# Interface edits in an antibody Fv modelled against a Bacillales acetyltransferase

The target was an acetyltransferase from Bacillales: MFAVLKGALVFSVKTSSAGRLSRIAGKLSVKNKGELIIGRNVSFQGKPFPSSVSVEKGARLTIGDNVFFNYGLDIGCTHSITIGSNTIIGPMVNVIDSNFHPVDVEDRSRSKTIVIEENVWIGRGAVILPGVTVGAGSVVAAGSIVTRDIPPSVLAGGTPAKVIREIKVPGEWIRRYN

The starting Fv, with heavy and light chains each numbered sequentially, was: VH: QVQLQESGPGLVAPSQSLSITCTVSGFEDDDPSINWVRQPPGKGLEWLGMILTEEFIYYNSALKSRLSISKDNSKSQVFLKMNSLHTDDTARYYCARAERFVPLYWGQGTTLTVSS VL: DIVLTQSPASLSASVGETVTITCRASGNIGNRLAWYQQKQGKSPQLLVYYGTNLNDGVPSRFSGSGSGTQYSLKINSLQPEDFGSYYCQHYYKRSSTFGGGTKLEIK

Predicted complex (target, then binder):
Amino acid sequence: MFAVLKGALVFSVKTSSAGRLSRIAGKLSVKNKGELIIGRNVSFQGKPFPSSVSVEKGARLTIGDNVFFNYGLDIGCTHSITIGSNTIIGPMVNVIDSNFHPVDVEDRSRSKTIVIEENVWIGRGAVILPGVTVGAGSVVAAGSIVTRDIPPSVLAGGTPAKVIREIKVPGEWIRRYN
Amino acid sequence: QVQLQESGPGLVAPSQSLSITCTVSGFEDDDPSINWVRQPPGKGLEWLGMILTEEFIYYNSALKSRLSISKDNSKSQVFLKMNSLHTDDTARYYCARAERFVPLYWGQGTTLTVSS
Amino acid sequence: DIVLTQSPASLSASVGETVTITCRASGNIGNRLAWYQQKQGKSPQLLVYYGTNLNDGVPSRFSGSGSGTQYSLKINSLQPEDFGSYYCQHYYKRSSTFGGGTKLEIK
Repeated sequence: MFAVLKGALVFSVKTSSAGRLSRIAGKLSVKNKGELIIGRNVSFQGKPFPSSVSVEKGARLTIGDNVFFNYGLDIGCTHSITIGSNTIIGPMVNVIDSNFHPVDVEDRSRSKTIVIEENVWIGRGAVILPGVTVGAGSVVAAGSIVTRDIPPSVLAGGTPAKVIREIKVPGEWIRRYN
Repeated sequence: QVQLQESGPGLVAPSQSLSITCTVSGFEDDDPSINWVRQPPGKGLEWLGMILTEEFIYYNSALKSRLSISKDNSKSQVFLKMNSLHTDDTARYYCARAERFVPLYWGQGTTLTVSS
Repeated sequence: DIVLTQSPASLSASVGETVTITCRASGNIGNRLAWYQQKQGKSPQLLVYYGTNLNDGVPSRFSGSGSGTQYSLKINSLQPEDFGSYYCQHYYKRSSTFGGGTKLEIK
């Protein structure tokens, strides 16, 4: 009830569109200069550590239905980030599609867009780098650094993250935080 | 940076088998995701299959019984094999490296003609 | 198996016009839809992925839209270099198909 009311108040002012029953517990900083679309029943935890969402001018952040964000979240959207429905984001996860200065002199022309598909679980402290797609139903192990695409329905982990094994889940099974 | 080159036999008789090699170069990539697509003369694109890793290989369901895709990462090569060729298999065959599960970098293609 | 029905099969337009090409899937593909341009004698080039995401280097006059089973590619203010063939492709789950294509010709 209180978290839903807080979500309604914040998102009515800070988003381009927000579905019902979205909620905020604790501290969430939302700095939206672009397009921020949030589905139904999206939950942000911001305690014990604050969470942050920023959307730069000209950027688009799209979040589906029934997505859970644990505390210490850092979303930095400078181009395009999509987070699919029924996805669970663990504590202290970074999702930043920003330009880092190049490590070498090679020109990087590929898209910075991040797509986290539906029914994904991102473990505590994982970092999702620009240009990555995490396939539907996959699990990213805690502490992973995801530098390349993750196939659907796999467990991946490590620094850099690699596929560990296939996940065998029923086709109708949906991840839920509740 | 990423370059793809298809090489194949050019001309094959009906009922025989096809083997096309896709060589991927340009920068280090230890496990490229590759799609195979063909285009008959004057017609549209037809997806044949994809290999994400050695364990994750998917085929066009209509052609599955005749297709085999494999890779040799030590040589940066991906292979398409097709059995029981028909004249309708005459097409330009492309390999394409996928990013974000979509074909992004395409080879120039190699033409296969199936004729007596 | 999911079938893509792309329309129209051909389209004539003048430079400066705005055109829309549609792609209908026989089942929900969850925005796993891409658009390609193919000029005669050349390999296909990716324009749009995940329904709406513009590939790097593609002019902003191109845009993808849609969800579920209905998708569109819109080209605002056509330029001479935009004429050619266009294909949609789904990559839902572990399979893929292309639409039948749309030939865009100069009027």

All structures and binding outcomes described here were computed, and none was measured experimentally.

## 1. Light R32K

Light R32, in CDR-L1, lay against target E117 and formed salt bridges with E117 and E118. With lysine, predicted affinity increased, and the mutant became the running best. Light K32 still rested on E117 but paired only with E118. The pose shifted: heavy E28 bridged to target K112, heavy R100 traded target T133 and D149 for V115, and heavy F101 left D149 and reached E117. Lysine preserved the positive charge beside this acidic loop, so the gain may have come from the repositioning.

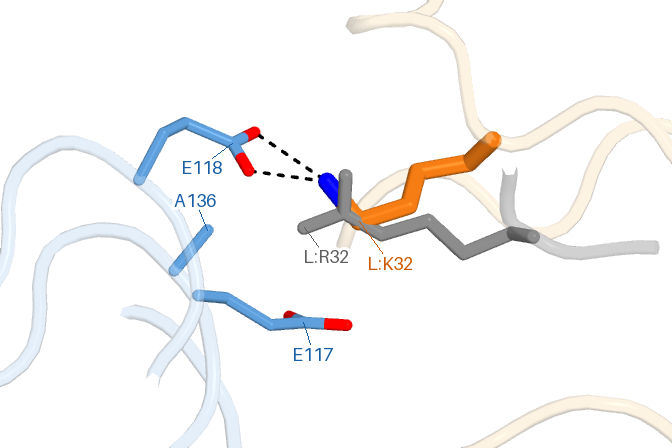
Light R32K with target E117, E118 and A136, showing the old side chain in gray, the new one in orange and target residues in blue. In every panel, a dashed line is a polar contact in that particular model; the discussion ignores those that don't recur across predictions.

## 2. Heavy F101K

Heavy F101, in CDR-H3, sat against target E117, T133, G135, P151 and P152. Lysine ranked far lower, and the complex could no longer be modelled with confidence. Burying a charge against this largely uncharged patch was probably too costly.

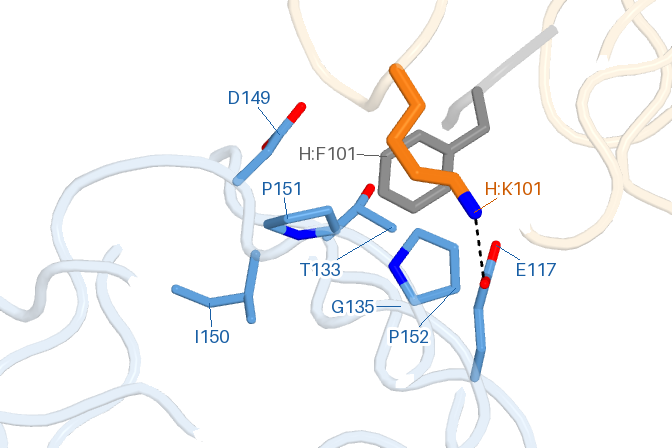
Heavy F101K with target E117, T133, G135, P151 and P152.

## 3. Heavy E28D

Heavy E28, in CDR-H1, formed a salt bridge with target K112. Aspartate was predicted to be tolerated, leaving the running best unchanged. The shorter acid only grazed K112, and light R94 also lost its bridge to target E166. Neither ion pair appeared decisive on its own.

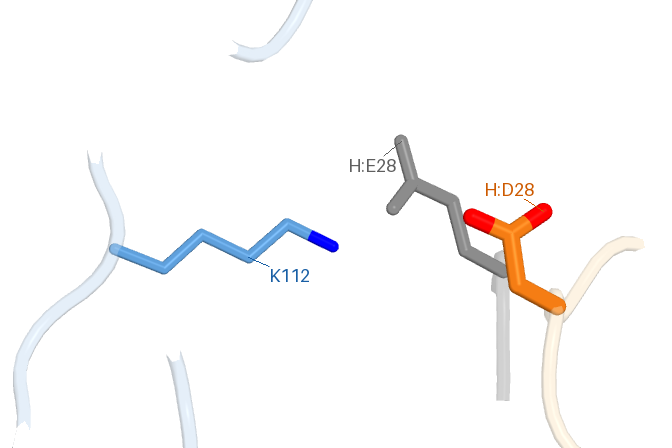
Heavy E28D with target K112.

## 4. Light R94P

Light R94, in CDR-L3, paired with target E166. On substitution with proline, the modelled interaction became much weaker. Light P94 merely brushed target P152. Since the previous mutant had lost the same bridge without penalty, proline's rigid backbone may have mattered alongside the missing charge.

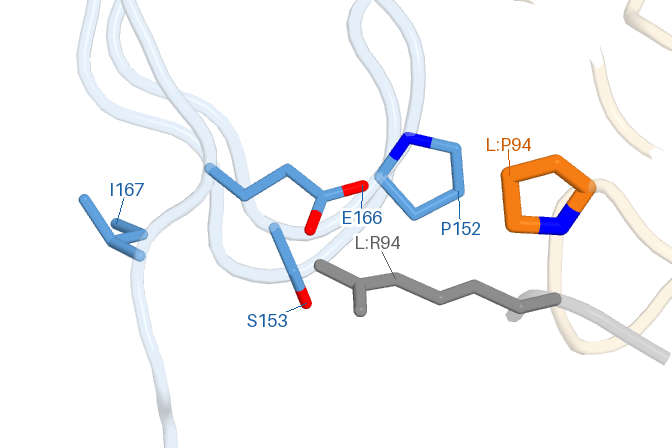
Light R94P with target P152, S153 and E166.

## 5. Light K93S

Light K93, also in CDR-L3, made only glancing contact with target P152 and G171. Serine left predicted affinity about the same and was not retained. It still skimmed P152, while heavy F56 lost contact with target V154. The lysine side chain probably contributed little.

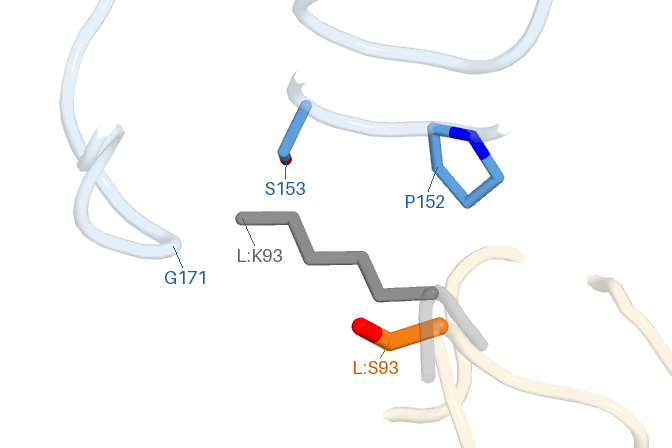
Light K93S with target P152, S153 and G171.

## 6. Light Y92I

Light Y92, in CDR-L3, lay at the fringe of target E118 and E172. Isoleucine was expected to hurt binding and was dropped. It made no consistent target contact. Heavy D29 gained a bridge to target R148 and light Y50 reached target T82, but the heavy E28 bridge to K112 and the light Y50 hydrogen bond to E117 disappeared. The tyrosine may have helped indirectly by positioning neighbouring loops.

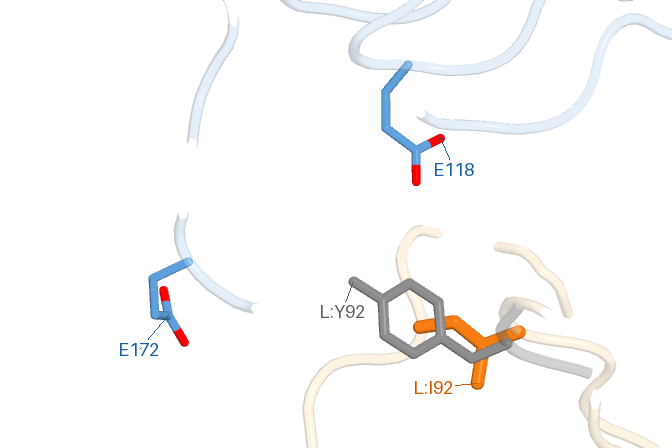
Light Y92I with target E118 and E172.

## 7. Heavy R100S

Heavy R100, in CDR-H3, rested on target V115. Serine was predicted to be severely damaging. It hydrogen-bonded to target T133, but the V115 contact was gone, and heavy F101 exchanged target P152 for D149. A small polar side chain seemingly could not fill enough of this surface.

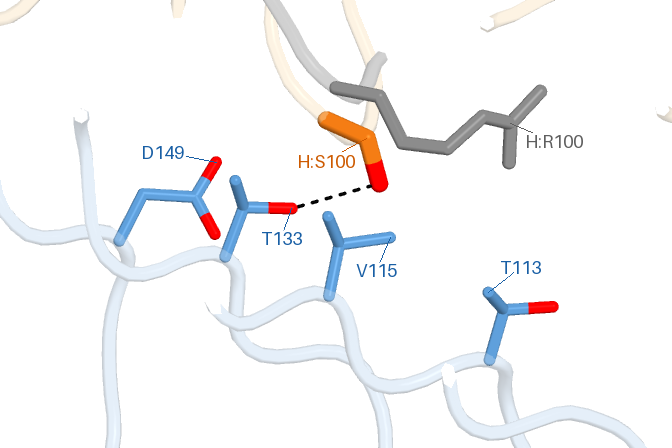
Heavy R100S with target T113, V115, T133 and D149.

## 8. Light Y50H

Light Y50, in CDR-L2, covered target V115 and hydrogen-bonded to E117. Histidine ranked far lower, and no reliable binding arrangement emerged. Its smaller, more polar ring probably could not both cover the valine and reach the glutamate.

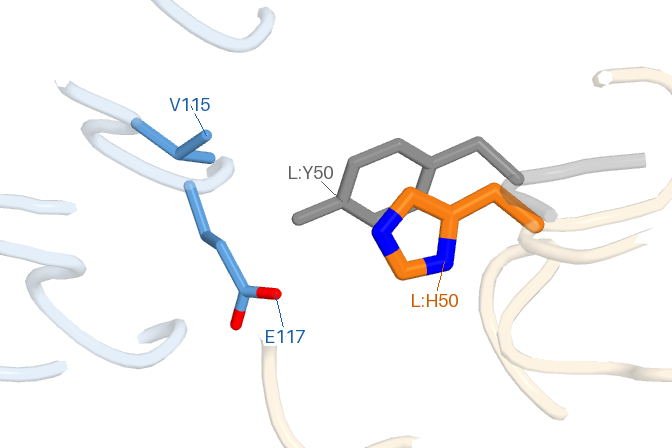
Light Y50H with target V115 and E117.

## 9. Heavy F101L

Heavy F101 still contacted target E117, T133, G135, P151 and P152. With leucine, the modelled interaction became stronger, giving a new running best. Heavy L101 lay against T133 alone, and in the shifted pose the heavy R100 backbone regained its hydrogen bond to target D149. The bridges from heavy E28 to target K112 and heavy D30 to R148 were lost, and like charges approached: heavy R97 near target R148, and heavy E99 near D149. Unlike lysine, leucine kept the position nonpolar, and its smaller size may have let CDR-H3 settle better.

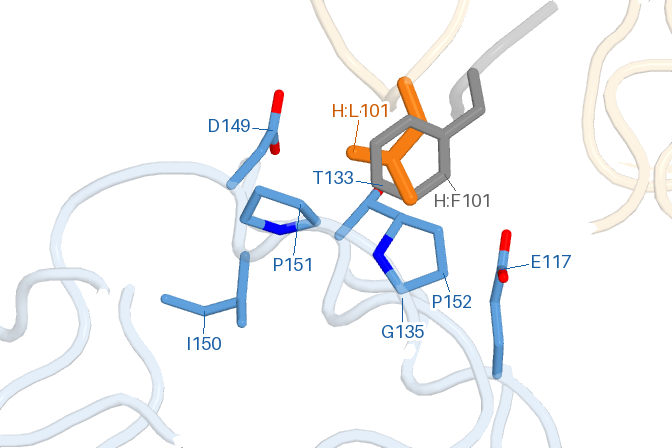
Heavy F101L with target T133, G135, D149, P151 and P152.

## 10. Heavy D29L + heavy E54S + light R94F

Heavy D29 lay against target R148, while heavy E54, in CDR-H2, had no stable partner. Light R94 rested on and paired with target E166 and hydrogen-bonded to the S153 backbone. Predicted affinity decreased sharply, and the mutant could not be placed confidently on the target. Removing charges that complemented R148 and E166 was a plausible cause, although no single edit could be blamed.

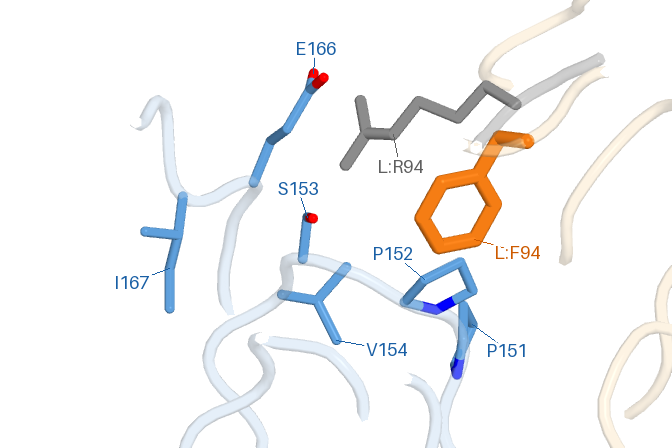
Light R94F, with the mutant laid onto the earlier design's pose, near target P152, S153 and E166.

## 11. Heavy R100H

Heavy R100 now engaged the target through its backbone hydrogen bond to D149. Histidine was predicted to be advantageous and was carried forward. Heavy H100 kept that bond, fitted against target T113 and G131, and hydrogen-bonded to T133. The heavy L101 backbone also bonded to D149, and the like-charge approaches of heavy R97 and E99 vanished, although light K32 no longer lay against target E117. The compact ring apparently combined the polar contact seen with serine and the bulk that serine lacked.

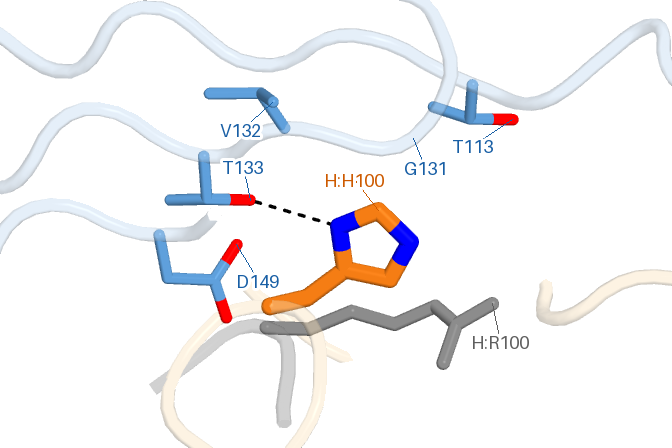
Heavy R100H with target T113, G131, T133 and D149.

## 12. Heavy T53Y

Heavy T53, in CDR-H2, had no persistent target contact. Tyrosine ranked about level with the running best and was not kept. It spread over target R148, P151 and V163 and hydrogen-bonded to the D149 backbone, while heavy D31 lost its backbone bond to R148. That loss may have offset the added surface.

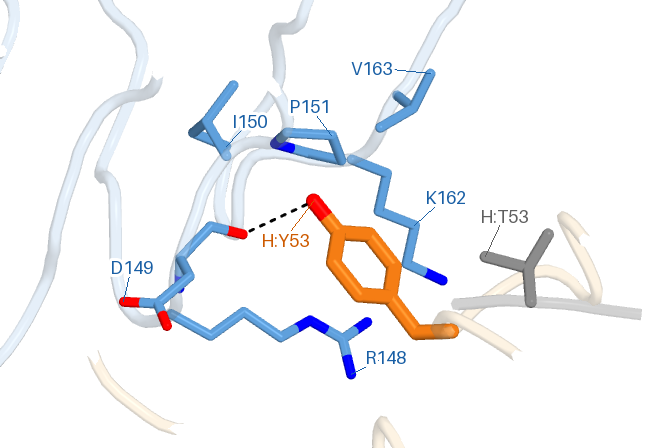
Heavy T53Y with target R148, D149, P151 and V163.

## 13. Heavy A98P

Heavy A98, in CDR-H3, did not steadily touch the target. Proline was predicted to be tolerated, and the running best stood. It likewise found no partner. Heavy D29 settled against target R148 and light K32 against E117, while heavy D31 lost its bond to R148. The loop seemed to accommodate the constraint without benefit.

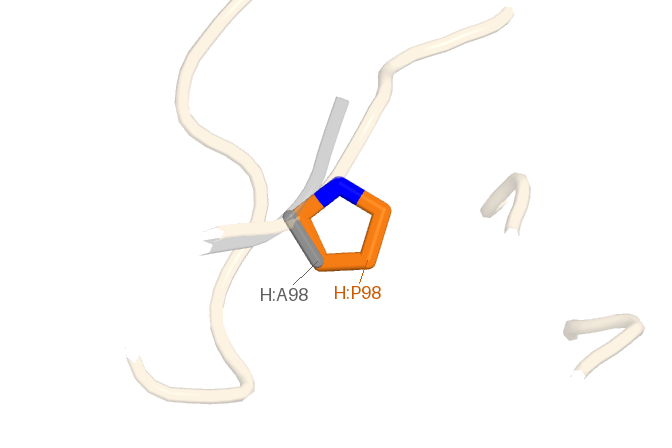
Heavy A98P, with no target residue close enough to be drawn.

## 14. Light R94K

Light R94 lay against and paired with target E166 and hydrogen-bonded to the P152 and S153 backbones. Lysine was expected neither to help nor to hurt, so arginine stayed. Light K94 kept the salt bridge and leaned on P152 but gave up the backbone bonds. A long, positive side chain of either kind appeared sufficient.

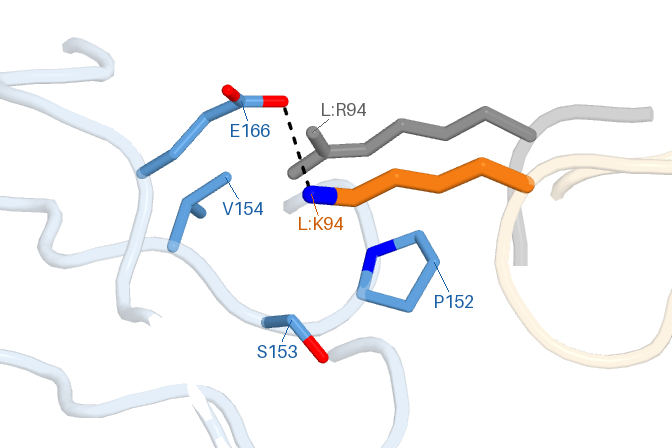
Light R94K with target P152, S153 and E166.

## 15. Heavy F56W + heavy H100R + light K93N

Heavy F56, in CDR-H2, covered target V163 and E166. Heavy H100 engaged target T113, G131, T133 and D149, and light K93 grazed target P152 and G171. The combination ranked far lower. Heavy W56 retained only V163, and light N93 hydrogen-bonded to target S153. Heavy R100 made only faint contacts, and heavy L101 lost its bond to D149. Reversing the earlier histidine gain probably contributed, although the edits were not separated here.

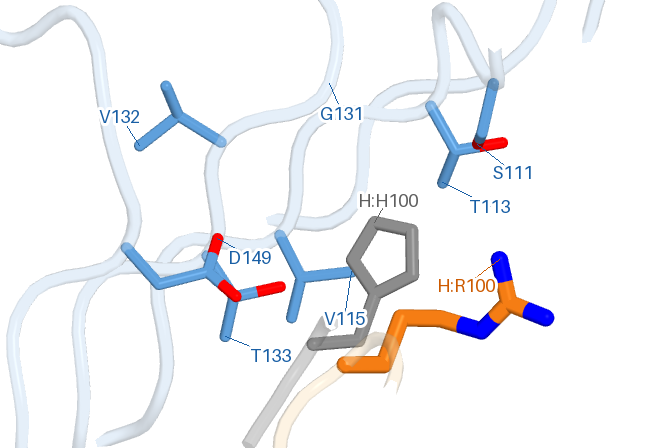
Heavy H100R with target T113, G131, T133 and D149.

## 16. Heavy L52F + heavy E99H + light Y91N

Heavy L52, in CDR-H2, rested on target P151. Heavy E99, in CDR-H3, only skirted target D149, as light Y91, in CDR-L3, did target E117. Predicted affinity increased, and the mutant became the running best. Heavy F52 stayed on P151, heavy H99 hydrogen-bonded to the target G131 backbone, and light N91 had no regular partner. Heavy F56 additionally reached target R165, and heavy H100 reached V132, while light Y50 and D56 lost hydrogen bonds to target E118 and H79, respectively. Placing an aromatic ring on proline and removing an acid near D149 were both plausible benefits, but neither was isolated.

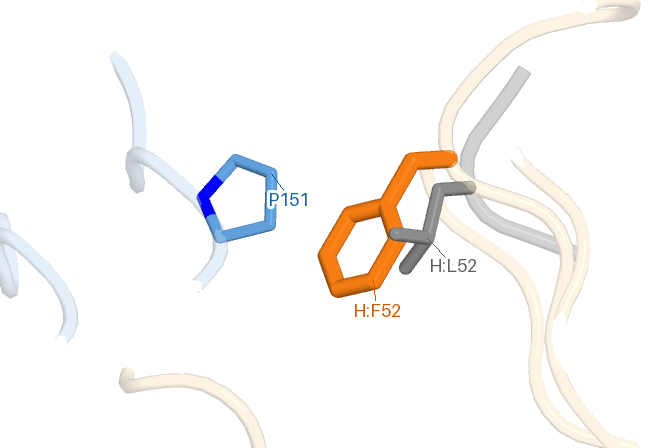
Heavy L52F with target P151.

## The best design and the target's preferences

The best design combined light R32K + light Y91N + heavy L52F + heavy E99H + heavy R100H + heavy F101L. It ranked far higher than the starting Fv, with a confidently predicted interface.

Its sequence was: VH: QVQLQESGPGLVAPSQSLSITCTVSGFEDDDPSINWVRQPPGKGLEWLGMIFTEEFIYYNSALKSRLSISKDNSKSQVFLKMNSLHTDDTARYYCARAHHLVPLYWGQGTTLTVSS VL: DIVLTQSPASLSASVGETVTITCRASGNIGNKLAWYQQKQGKSPQLLVYYGTNLNDGVPSRFSGSGSGTQYSLKINSLQPEDFGSYYCQHNYKRSSTFGGGTKLEIK

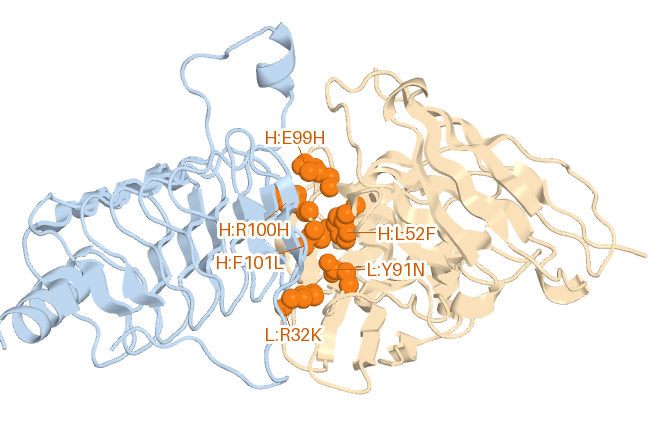
The whole final complex, with the target in pale blue, the binder in pale orange and side chains that differ from the start as orange spheres.

The predictions favored a CDR-H3 fitted against target G131 to T133, with its backbone bonded to D149. Heavy position 100 did best with histidine, which offered both packing and a hydrogen bond, and heavy position 101 with a moderately sized nonpolar side chain, leucine.

Around this centre, the predictions favored tyrosine at light 50 over target V115 and E117, lysine at light 32 beside E117 and E118, and arginine or lysine at light 94 facing E166. The best model also placed heavy F52 on target P151, heavy F56 across V163, R165 and E166, heavy D29 against R148 and light Y49 on T113, although none of these was tested alone.

The edits to avoid, on these predictions, were lysine at heavy 101, serine at heavy 100, histidine at light 50, proline at light 94 and, less severely, isoleucine at light 92. Extra contacts at heavy 53 brought no predicted gain, so a good fit at the centre appeared to matter more than a larger interface.